Scientist: The surface this nanobody covers on dynein light chain takes in a helix, an exposed strand and part of the N-terminal tail.

The target is: MSDAKVESPAAANAPANGTKPVERKVVVKSVDMSDEMRTDAIKIITDAFDANTIEKDIAANIKRECDRKFGATWHVIVGRNFGSYVTHETKHFLFLYVDQTAVMIFKSG

The starting nanobody, numbered sequentially along its chain, is: EVQLLESGGGLVQPGGSLRLSCAASGRTFEILVMAWFRQAPGKERELVSEILFSGDTDYADSVKGRFTISRDNSKNTLYLQMNSLKPEDTAVYYCNAEALDEGMLRQYWGQGTLVTVSS

The two are predicted to dock like this:
């Protein structure tokens, strides 16, 4: 009962020091993407981390949402330590970290 | 730190209109989503409407067709046009933003602005 009372909106409604349920560090490493698309993509990515814990599920969530919002076909890699070599459509590439986890998204096809 | 300042609340007759504003300020930040919430006396806070950076909007069923959310991304300012106001719209209206603040994803809240619709 009392545990369920602490919600992000309720805690944030207290004076300026409201508690948040999850803070995530987002560090953009490489981008070839309009500012509008990048901002929407970051929201898609962070929502996927909120909804999933397994990297495969996070990647699937991001891919589906990017296809839906931006048009097919997106490819998504989520993990901690990988090399990559990809070809992407101009203005459709984003590589960033959410905390310690790397996320690469790009459109190709 | 992002600071949100609401304005535009007040007393209005049923059927009237008000326009709320929320100015976001602070050091460098990137706002992903802005929203209006409201809390009537004795009730839980509820989402009224939200707007993404791209301009995509969503509304609570109780306000669809009467309220219009918009934002000016160049000024980081959020608006809520409230038409055909009803006594049940009486509440404190809160501005909310989800933003990257020096790489940290956080939510921010304003202090609220009171809207009273007198029957």
């Amino acid at each position: 009962m009392s545990d369920a009372k602490v919600e992000s909106p309720a805690a944030a409604n207290a004076p300026a020091n409201g508690t948040k349920p999850v803070e995530r560090k987002v560090v953009v490493k490489s981008v070839d993407m309009s500012d509008e698309m990048r901002t929407d993509a970051i929201k898609i990515i962070t929502d996927a981390f909120d909804a999933n814990t397994i990297e495969k599920d996070i990647a699937a969530n991001i891919k589906r949402e990017c296809d839906r919002k931006f048009g097919a076909t997106w490819h998504v890699i989520v993990g901690r330590n990988f090399g990559s070599y990809v070809t992407h459509e101009t203005k459709h590439f984003l590589f960033l970290y959410v905390d310690q986890t790397a996320v690469m998204i790009f459109k190709s096809g | 730190e992002v600071q949100l300042l609401e304005s535009g609340g007040g007393l209005v007759q049923p059927g009237g209109s008000l326009r709320l504003s929320c100015a976001a300020s602070g050091r460098t930040f990137e706002i992903l989503v802005m929203a209006w919430f409201r809390q009537a006396p004795g009730k839980e806070r509820e989402l009224v409407s939200e707007i993404l950076f791209s301009g995509d909007t969503d509304y609570a069923d109780s306000v669809k067709g009467r309220f219009t959310i918009s934002r000016d991304n160049s000024k980081n300012t959020l608006y809520l046009q409230m038409n055909s106001l009803k006594p049940e719209d009486t509440a404190v209206y809160y501005c909310n933003a989800e933003a990257l603040d020096e790489g940290m994803l956080r939510q921010y809240w304003g202090q609220g602005t009171l809207v009273t619709v007198s029957s």

Colleague: The structures and outcomes here all come from computation, not measurement.

Scientist: What happens to binding with Phe53→Pro in CDR2?

Colleague: It is predicted to weaken. The binder's Phe53 lies against target Glu36 and Thr39, whereas the proline variant finds no reliable pose. Losing the ring or constraining the backbone could be responsible.

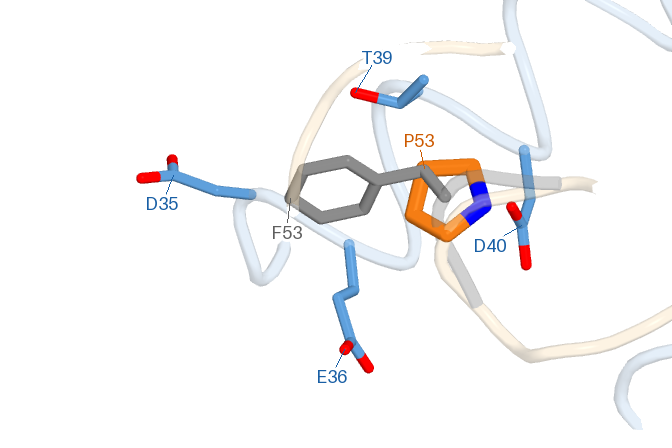
Phe53→Pro beside target Glu36, Thr39 and Asp40, with the old side chain gray, the new one orange and target residues blue. These views use one predicted model apiece and draw its polar contacts as dashes; the discussion ignores those that don't recur across predictions.

Scientist: How would Val33→Ser in CDR1 change the interaction?

Colleague: It should strengthen it greatly, making this the best design so far. Valine only packs against target Lys43, while serine also hydrogen-bonds to it. The pose shifts, and binder Glu50 gains a salt bridge to that lysine. A small polar neighbor probably suits its charged tip.

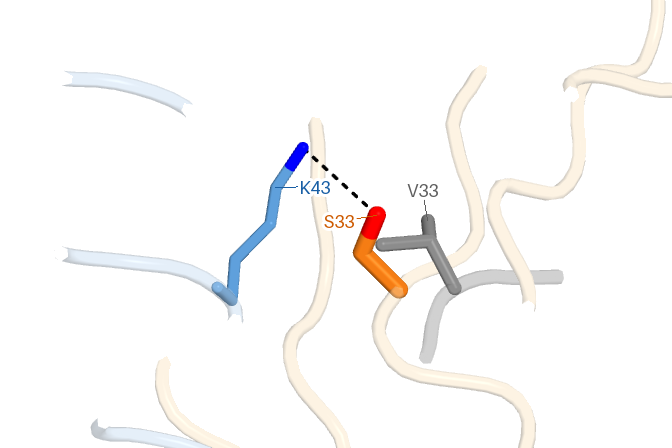
Val33→Ser beside target Lys43.

Scientist: Does Leu32→Ile/Phe53→Leu make it a weaker binder?

Colleague: Yes, much weaker in the prediction. In CDR1, position 32 trades target Ile42 for Thr39, and position 53 loses Glu36. Binder Ser54 also loses its backbone hydrogen bond to target Asp40, so CDR2 seems less well seated.

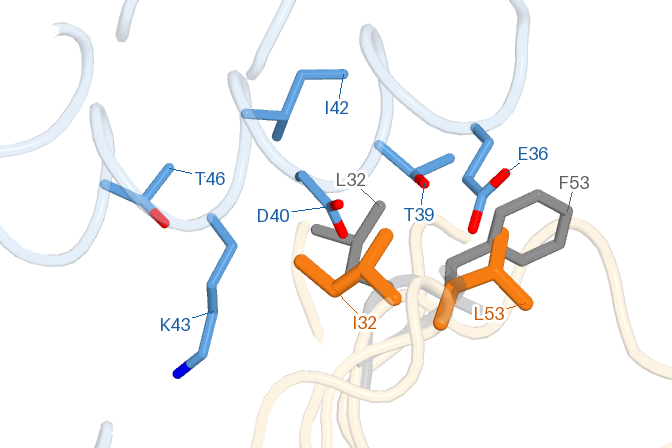
Leu32→Ile/Phe53→Leu near target Glu36, Thr39, Ile42 and Lys43.

Scientist: Is binding worse or better with Phe53→Tyr/Leu100→Lys?

Colleague: Predicted to be far worse, with no dependable pose. Leu100, in CDR3, touches target Val26 and Ile42, where a charge may be unwelcome, but the tyrosine's added hydroxyl could also contribute.

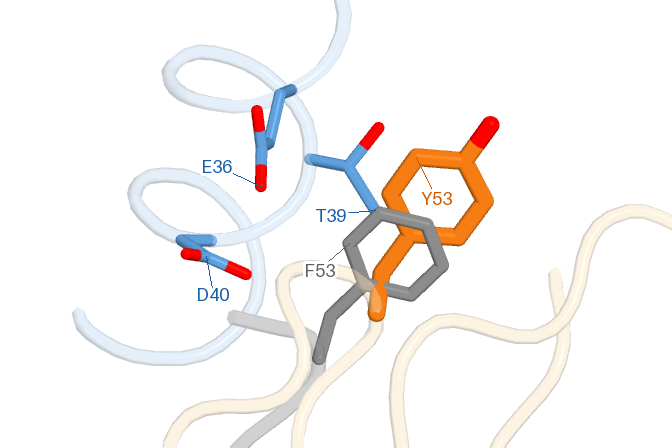
Phe53→Tyr near target Glu36, Thr39 and Asp40.

Scientist: What does Ser54→Tyr/Leu105→Val do to the strength of the complex?

Colleague: It weakens the modelled complex substantially. Tyrosine reaches along the target helix but gives up serine's hydrogen bonds to Asp40. In CDR3, valine keeps the backbone bond to target Arg24, while its packing moves from Arg24 to Val26. Either change could be costly.

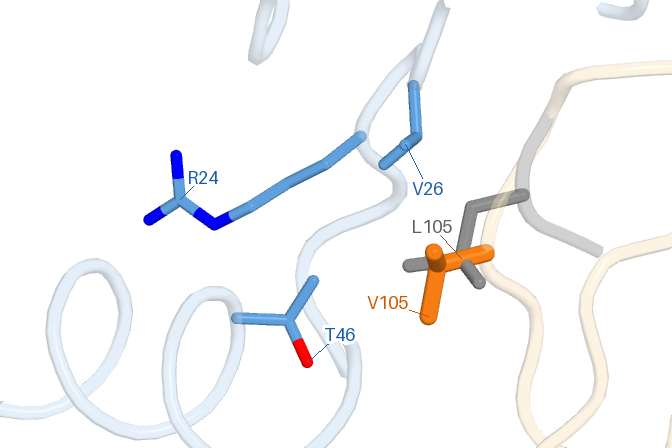
Leu105→Val near target Arg24, Val26 and Thr46.

Scientist: Would Asp56→Ile/Gly103→Asn be worth keeping?

Colleague: Yes, predicted binding improves, and this becomes the best design so far. In CDR2, position 56 exchanges a salt bridge with target Lys69 for packing against Lys69 and Phe70, and binder Asp58 takes over the bridge. Asn103 keeps glycine's backbone bond to target Val26. The lysine may benefit from having both its carbon chain and its charge matched, though neither substitution is tested alone.

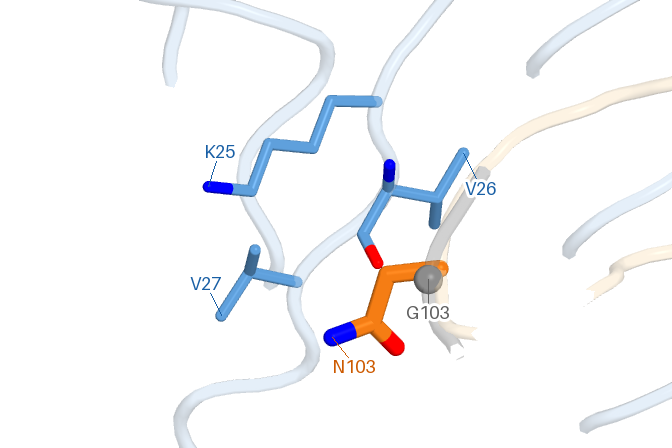
Gly103→Asn beside target Lys25, Val26 and Val27.

Scientist: What happens if we go with Ser33→Trp/Phe53→Lys?

Colleague: Computed binding falls sharply. Tryptophan touches target Lys43 without serine's hydrogen bond, and binder Glu50 loses its bridge there. Lys53 keeps only target Thr39, despite the acids nearby, so an opposite charge offers no evident rescue.

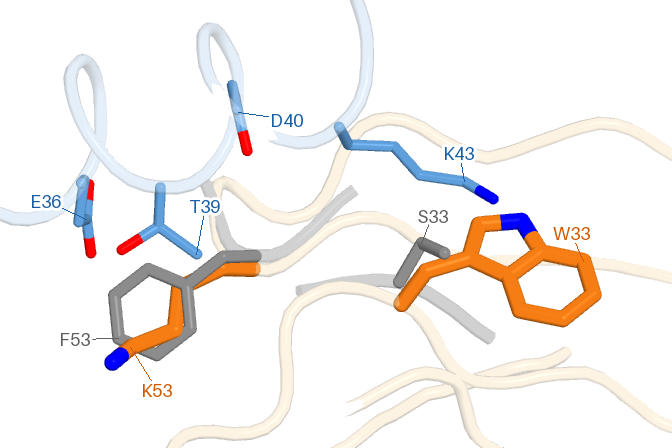
Ser33→Trp/Phe53→Lys near target Glu36, Thr39, Asp40 and Lys43.

Scientist: How would Leu32→Tyr change the interaction?

Colleague: It is expected to weaken it greatly. Leucine rests on target Lys43, whereas tyrosine lies on Thr39 and Ile42. The pose shifts, and binder Glu50 switches from target Lys43 to Lys69. The ring may be too bulky here.

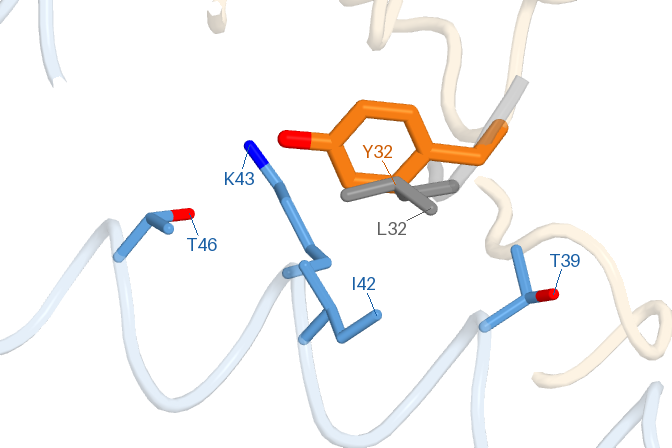
Leu32→Tyr near target Thr39, Ile42 and Lys43.

Scientist: Does Asp58→Tyr in CDR2 weaken binding?

Colleague: Yes, according to the prediction. Aspartate bridges to target Arg68 and Lys69, while tyrosine holds no lasting contact. Those bridges apparently outweigh any repulsion from target Glu65.

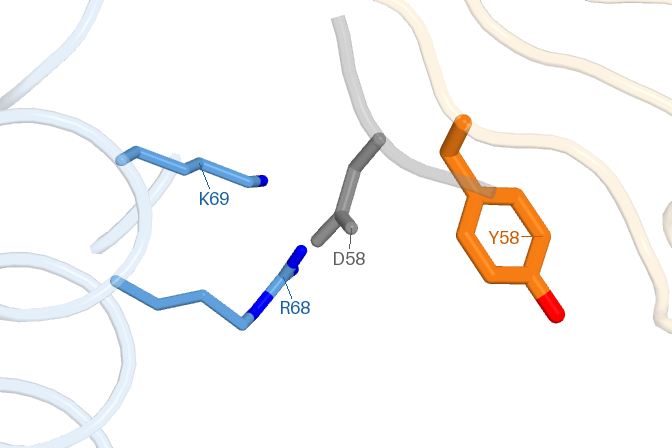
Asp58→Tyr beside target Arg68 and Lys69.

Scientist: Is binding worse or better with Glu50→Asn/Leu105→Gln?

Colleague: Far worse in the model, and the nanobody docks differently. In CDR2, position 50 leaves target Lys43 for Val28 and Lys29. Position 105 leaves Arg24 and Thr46 for Ser84, Val86 and Phe93. Removing a charge and a hydrophobic side chain together may undermine the original fit.

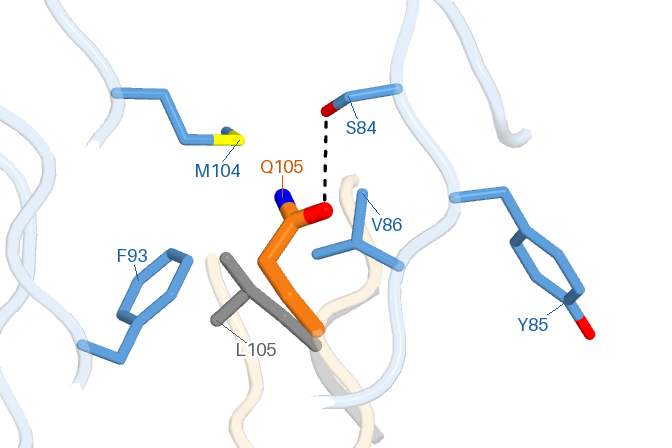
Leu105→Gln near target Ser84, Val86 and Phe93, with the earlier binder superimposed.

Scientist: What does Leu100→Val/Leu105→Met do to the complex?

Colleague: It is predicted to weaken it markedly. The shorter Val100 no longer reaches target Val26. Methionine picks up Val26 and Ile42 but stops packing on Arg24, and binder Ser33 loses its hydrogen bond to target Lys43. The new packing does not seem to compensate.

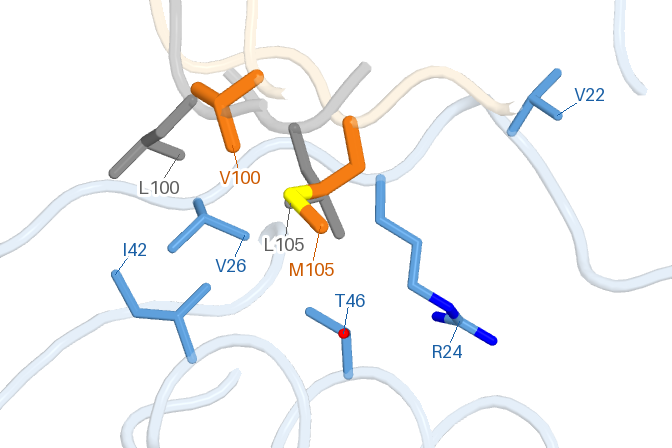
Leu100→Val/Leu105→Met near target Arg24, Val26, Ile42 and Thr46.

Scientist: Would Phe53→Leu/Leu105→Val be worth adopting?

Colleague: No, predicted binding declines steeply. Leu53 loses target Glu36 and the backbone bond to Asp40. Val105 keeps its backbone bond but packs on target Val26 instead of Arg24 and Thr46. Both smaller side chains probably cover too little surface.

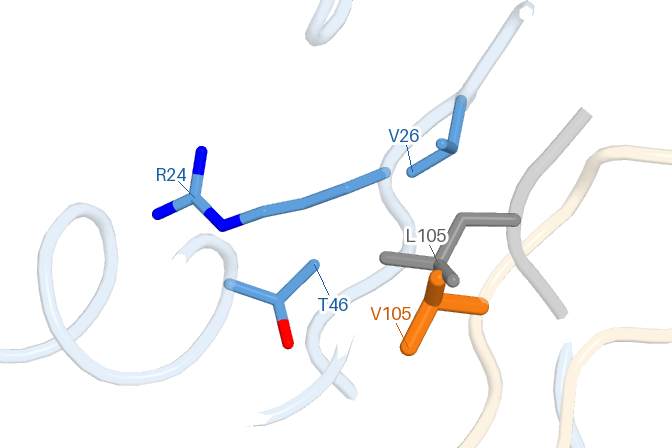
Leu105→Val beside target Arg24, Val26 and Thr46.

Scientist: What happens to binding with Leu32→Ile/Asp58→Glu?

Colleague: It is roughly unchanged in the prediction, so the pair is not carried forward. Isoleucine adds target Thr39 alongside Lys43. Glutamate preserves the bridges to Arg68 and Lys69, suggesting that charge matters more than length there.

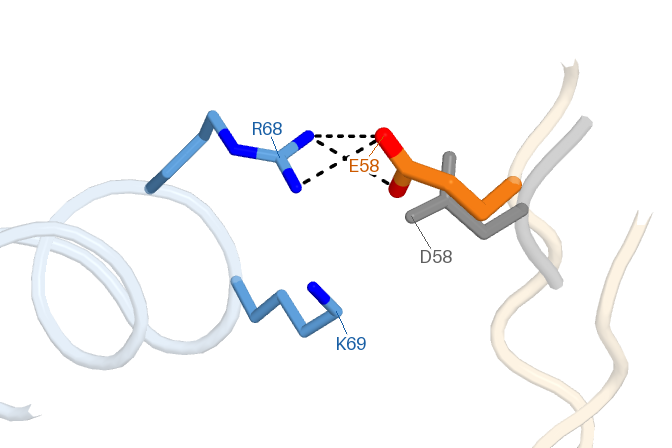
Asp58→Glu beside target Arg68 and Lys69.

Scientist: How would Ser33→Asp/Ser54→Thr change the interaction?

Colleague: It should weaken it severely, and no trustworthy pose emerges. The serines hydrogen-bond to target Lys43 and Asp40, respectively. Aspartate adds charge and threonine adds a branch, but there are no new contacts to show which is poorly tolerated.

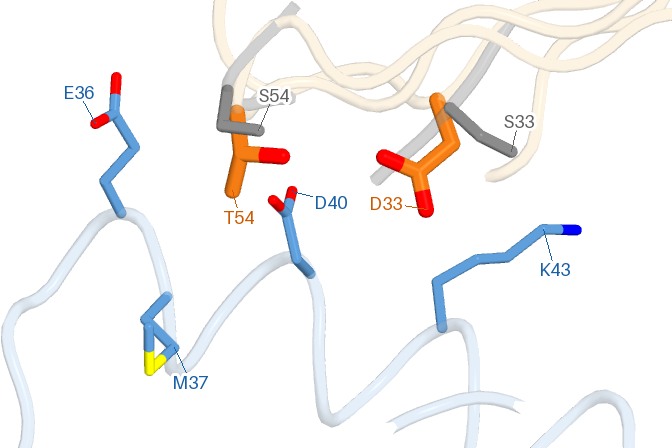
Ser33→Asp/Ser54→Thr near target Asp40 and Lys43, overlaid on the earlier design's pose.

Scientist: Does Leu32→Ile/Gln107→Ser make it a weaker binder?

Colleague: No, a stronger one by prediction, and now the best design so far. Position 32 moves from target Lys43 to Thr39. In CDR3, Gln107 only grazes target Asp50, whereas serine forms a backbone hydrogen bond with Val22. Extending the pairing along the target strand may help, though the pair shares the credit. The gain comes even as binder Ser33 and Glu50 lose their polar bonds to target Lys43.

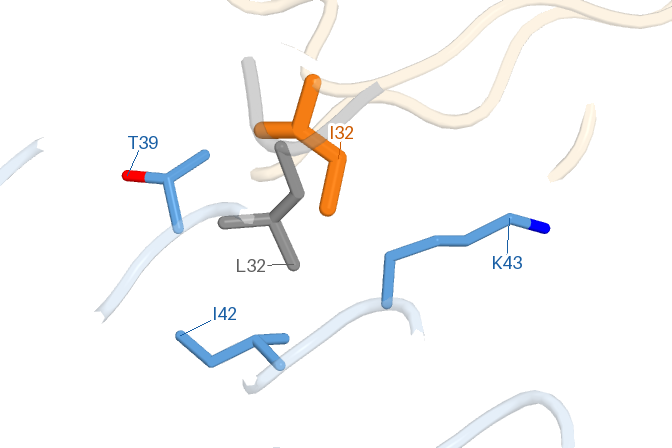
Leu32→Ile near target Thr39, Ile42 and Lys43.

Scientist: Is binding worse or better with Leu52→Arg/Leu100→Asn?

Colleague: Predicted to be far worse, without a settled pose. Leu52, in CDR2, packs against target Asp40, Lys43 and Lys69, so arginine may be repelled by the lysines. Leu100 only brushes target Ile42 by now, but its replacement could still matter.

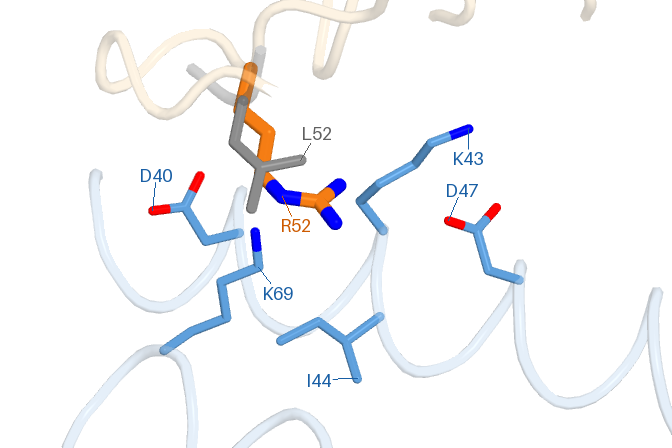
Leu52→Arg near target Asp40, Lys43 and Lys69.

Scientist: What does Arg106→Pro/Tyr108→Arg in CDR3 do to the complex?

Colleague: It weakens the modelled complex greatly. Position 106 loses its salt bridge to target Glu23, and position 108 its faint contact with Ala10. Binder Tyr94 and Trp109 also lose contacts with the target's tail. Proline may additionally distort the paired backbone.

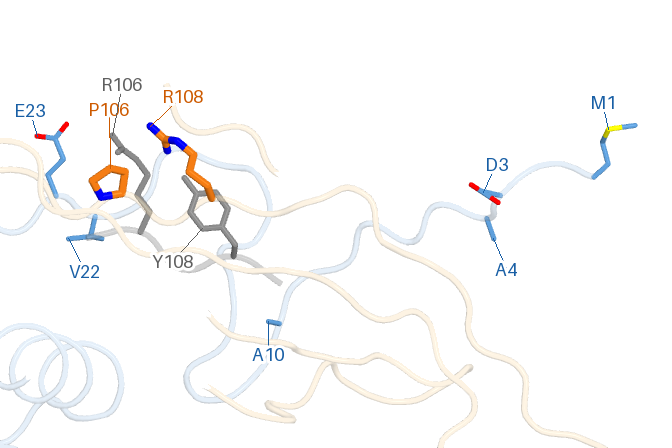
Arg106→Pro/Tyr108→Arg near target Ala10, Val22 and Glu23.

Scientist: Which design is best overall?

Colleague: The one carrying Leu32→Ile/Val33→Ser/Asp56→Ile/Gly103→Asn/Gln107→Ser, with a confidently modelled interface and far better predicted binding than the start.

Its sequence is: EVQLLESGGGLVQPGGSLRLSCAASGRTFEIISMAWFRQAPGKERELVSEILFSGITDYADSVKGRFTISRDNSKNTLYLQMNSLKPEDTAVYYCNAEALDENMLRSYWGQGTLVTVSS

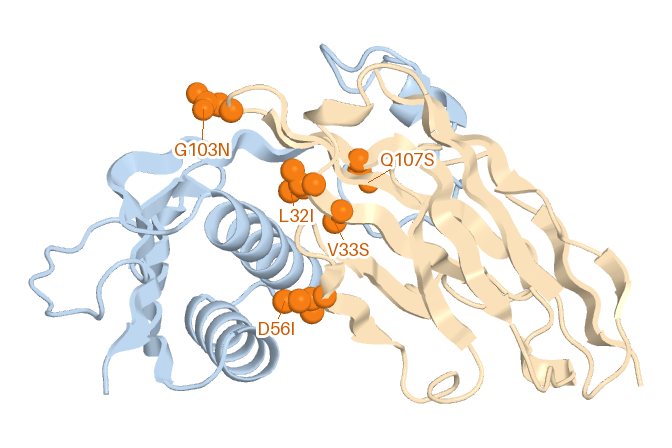
The final complex, with the target pale blue, the binder pale orange and side chains that differ from the start as orange spheres.

Scientist: So what does this target want from a binder?

Colleague: The predictions favor CDR3 backbone pairing from binder positions 103, 105 and 107 to target Val26, Arg24 and Val22, with Leu105 on target Thr46 and Arg106 facing target Glu23. Along the target helix, they favor the binder's phenylalanine at 53 over Glu36 and Thr39, serine at 54 bonding to Asp40, a small serine at 33 beside Lys43, and leucine or isoleucine at 32. Binder Glu98 supplies a salt bridge to that lysine. Around target Lys69, they favor hydrophobic side chains at binder positions 52 and 56, and an acid at 58 that also reaches target Arg68.

They disfavor proline at binder position 53 and tyrosine at 32 or 58. Replacing the leucines at 52, 100 or 105, either serine at 33 or 54, or Arg106 also looks risky, although that evidence comes only from paired substitutions.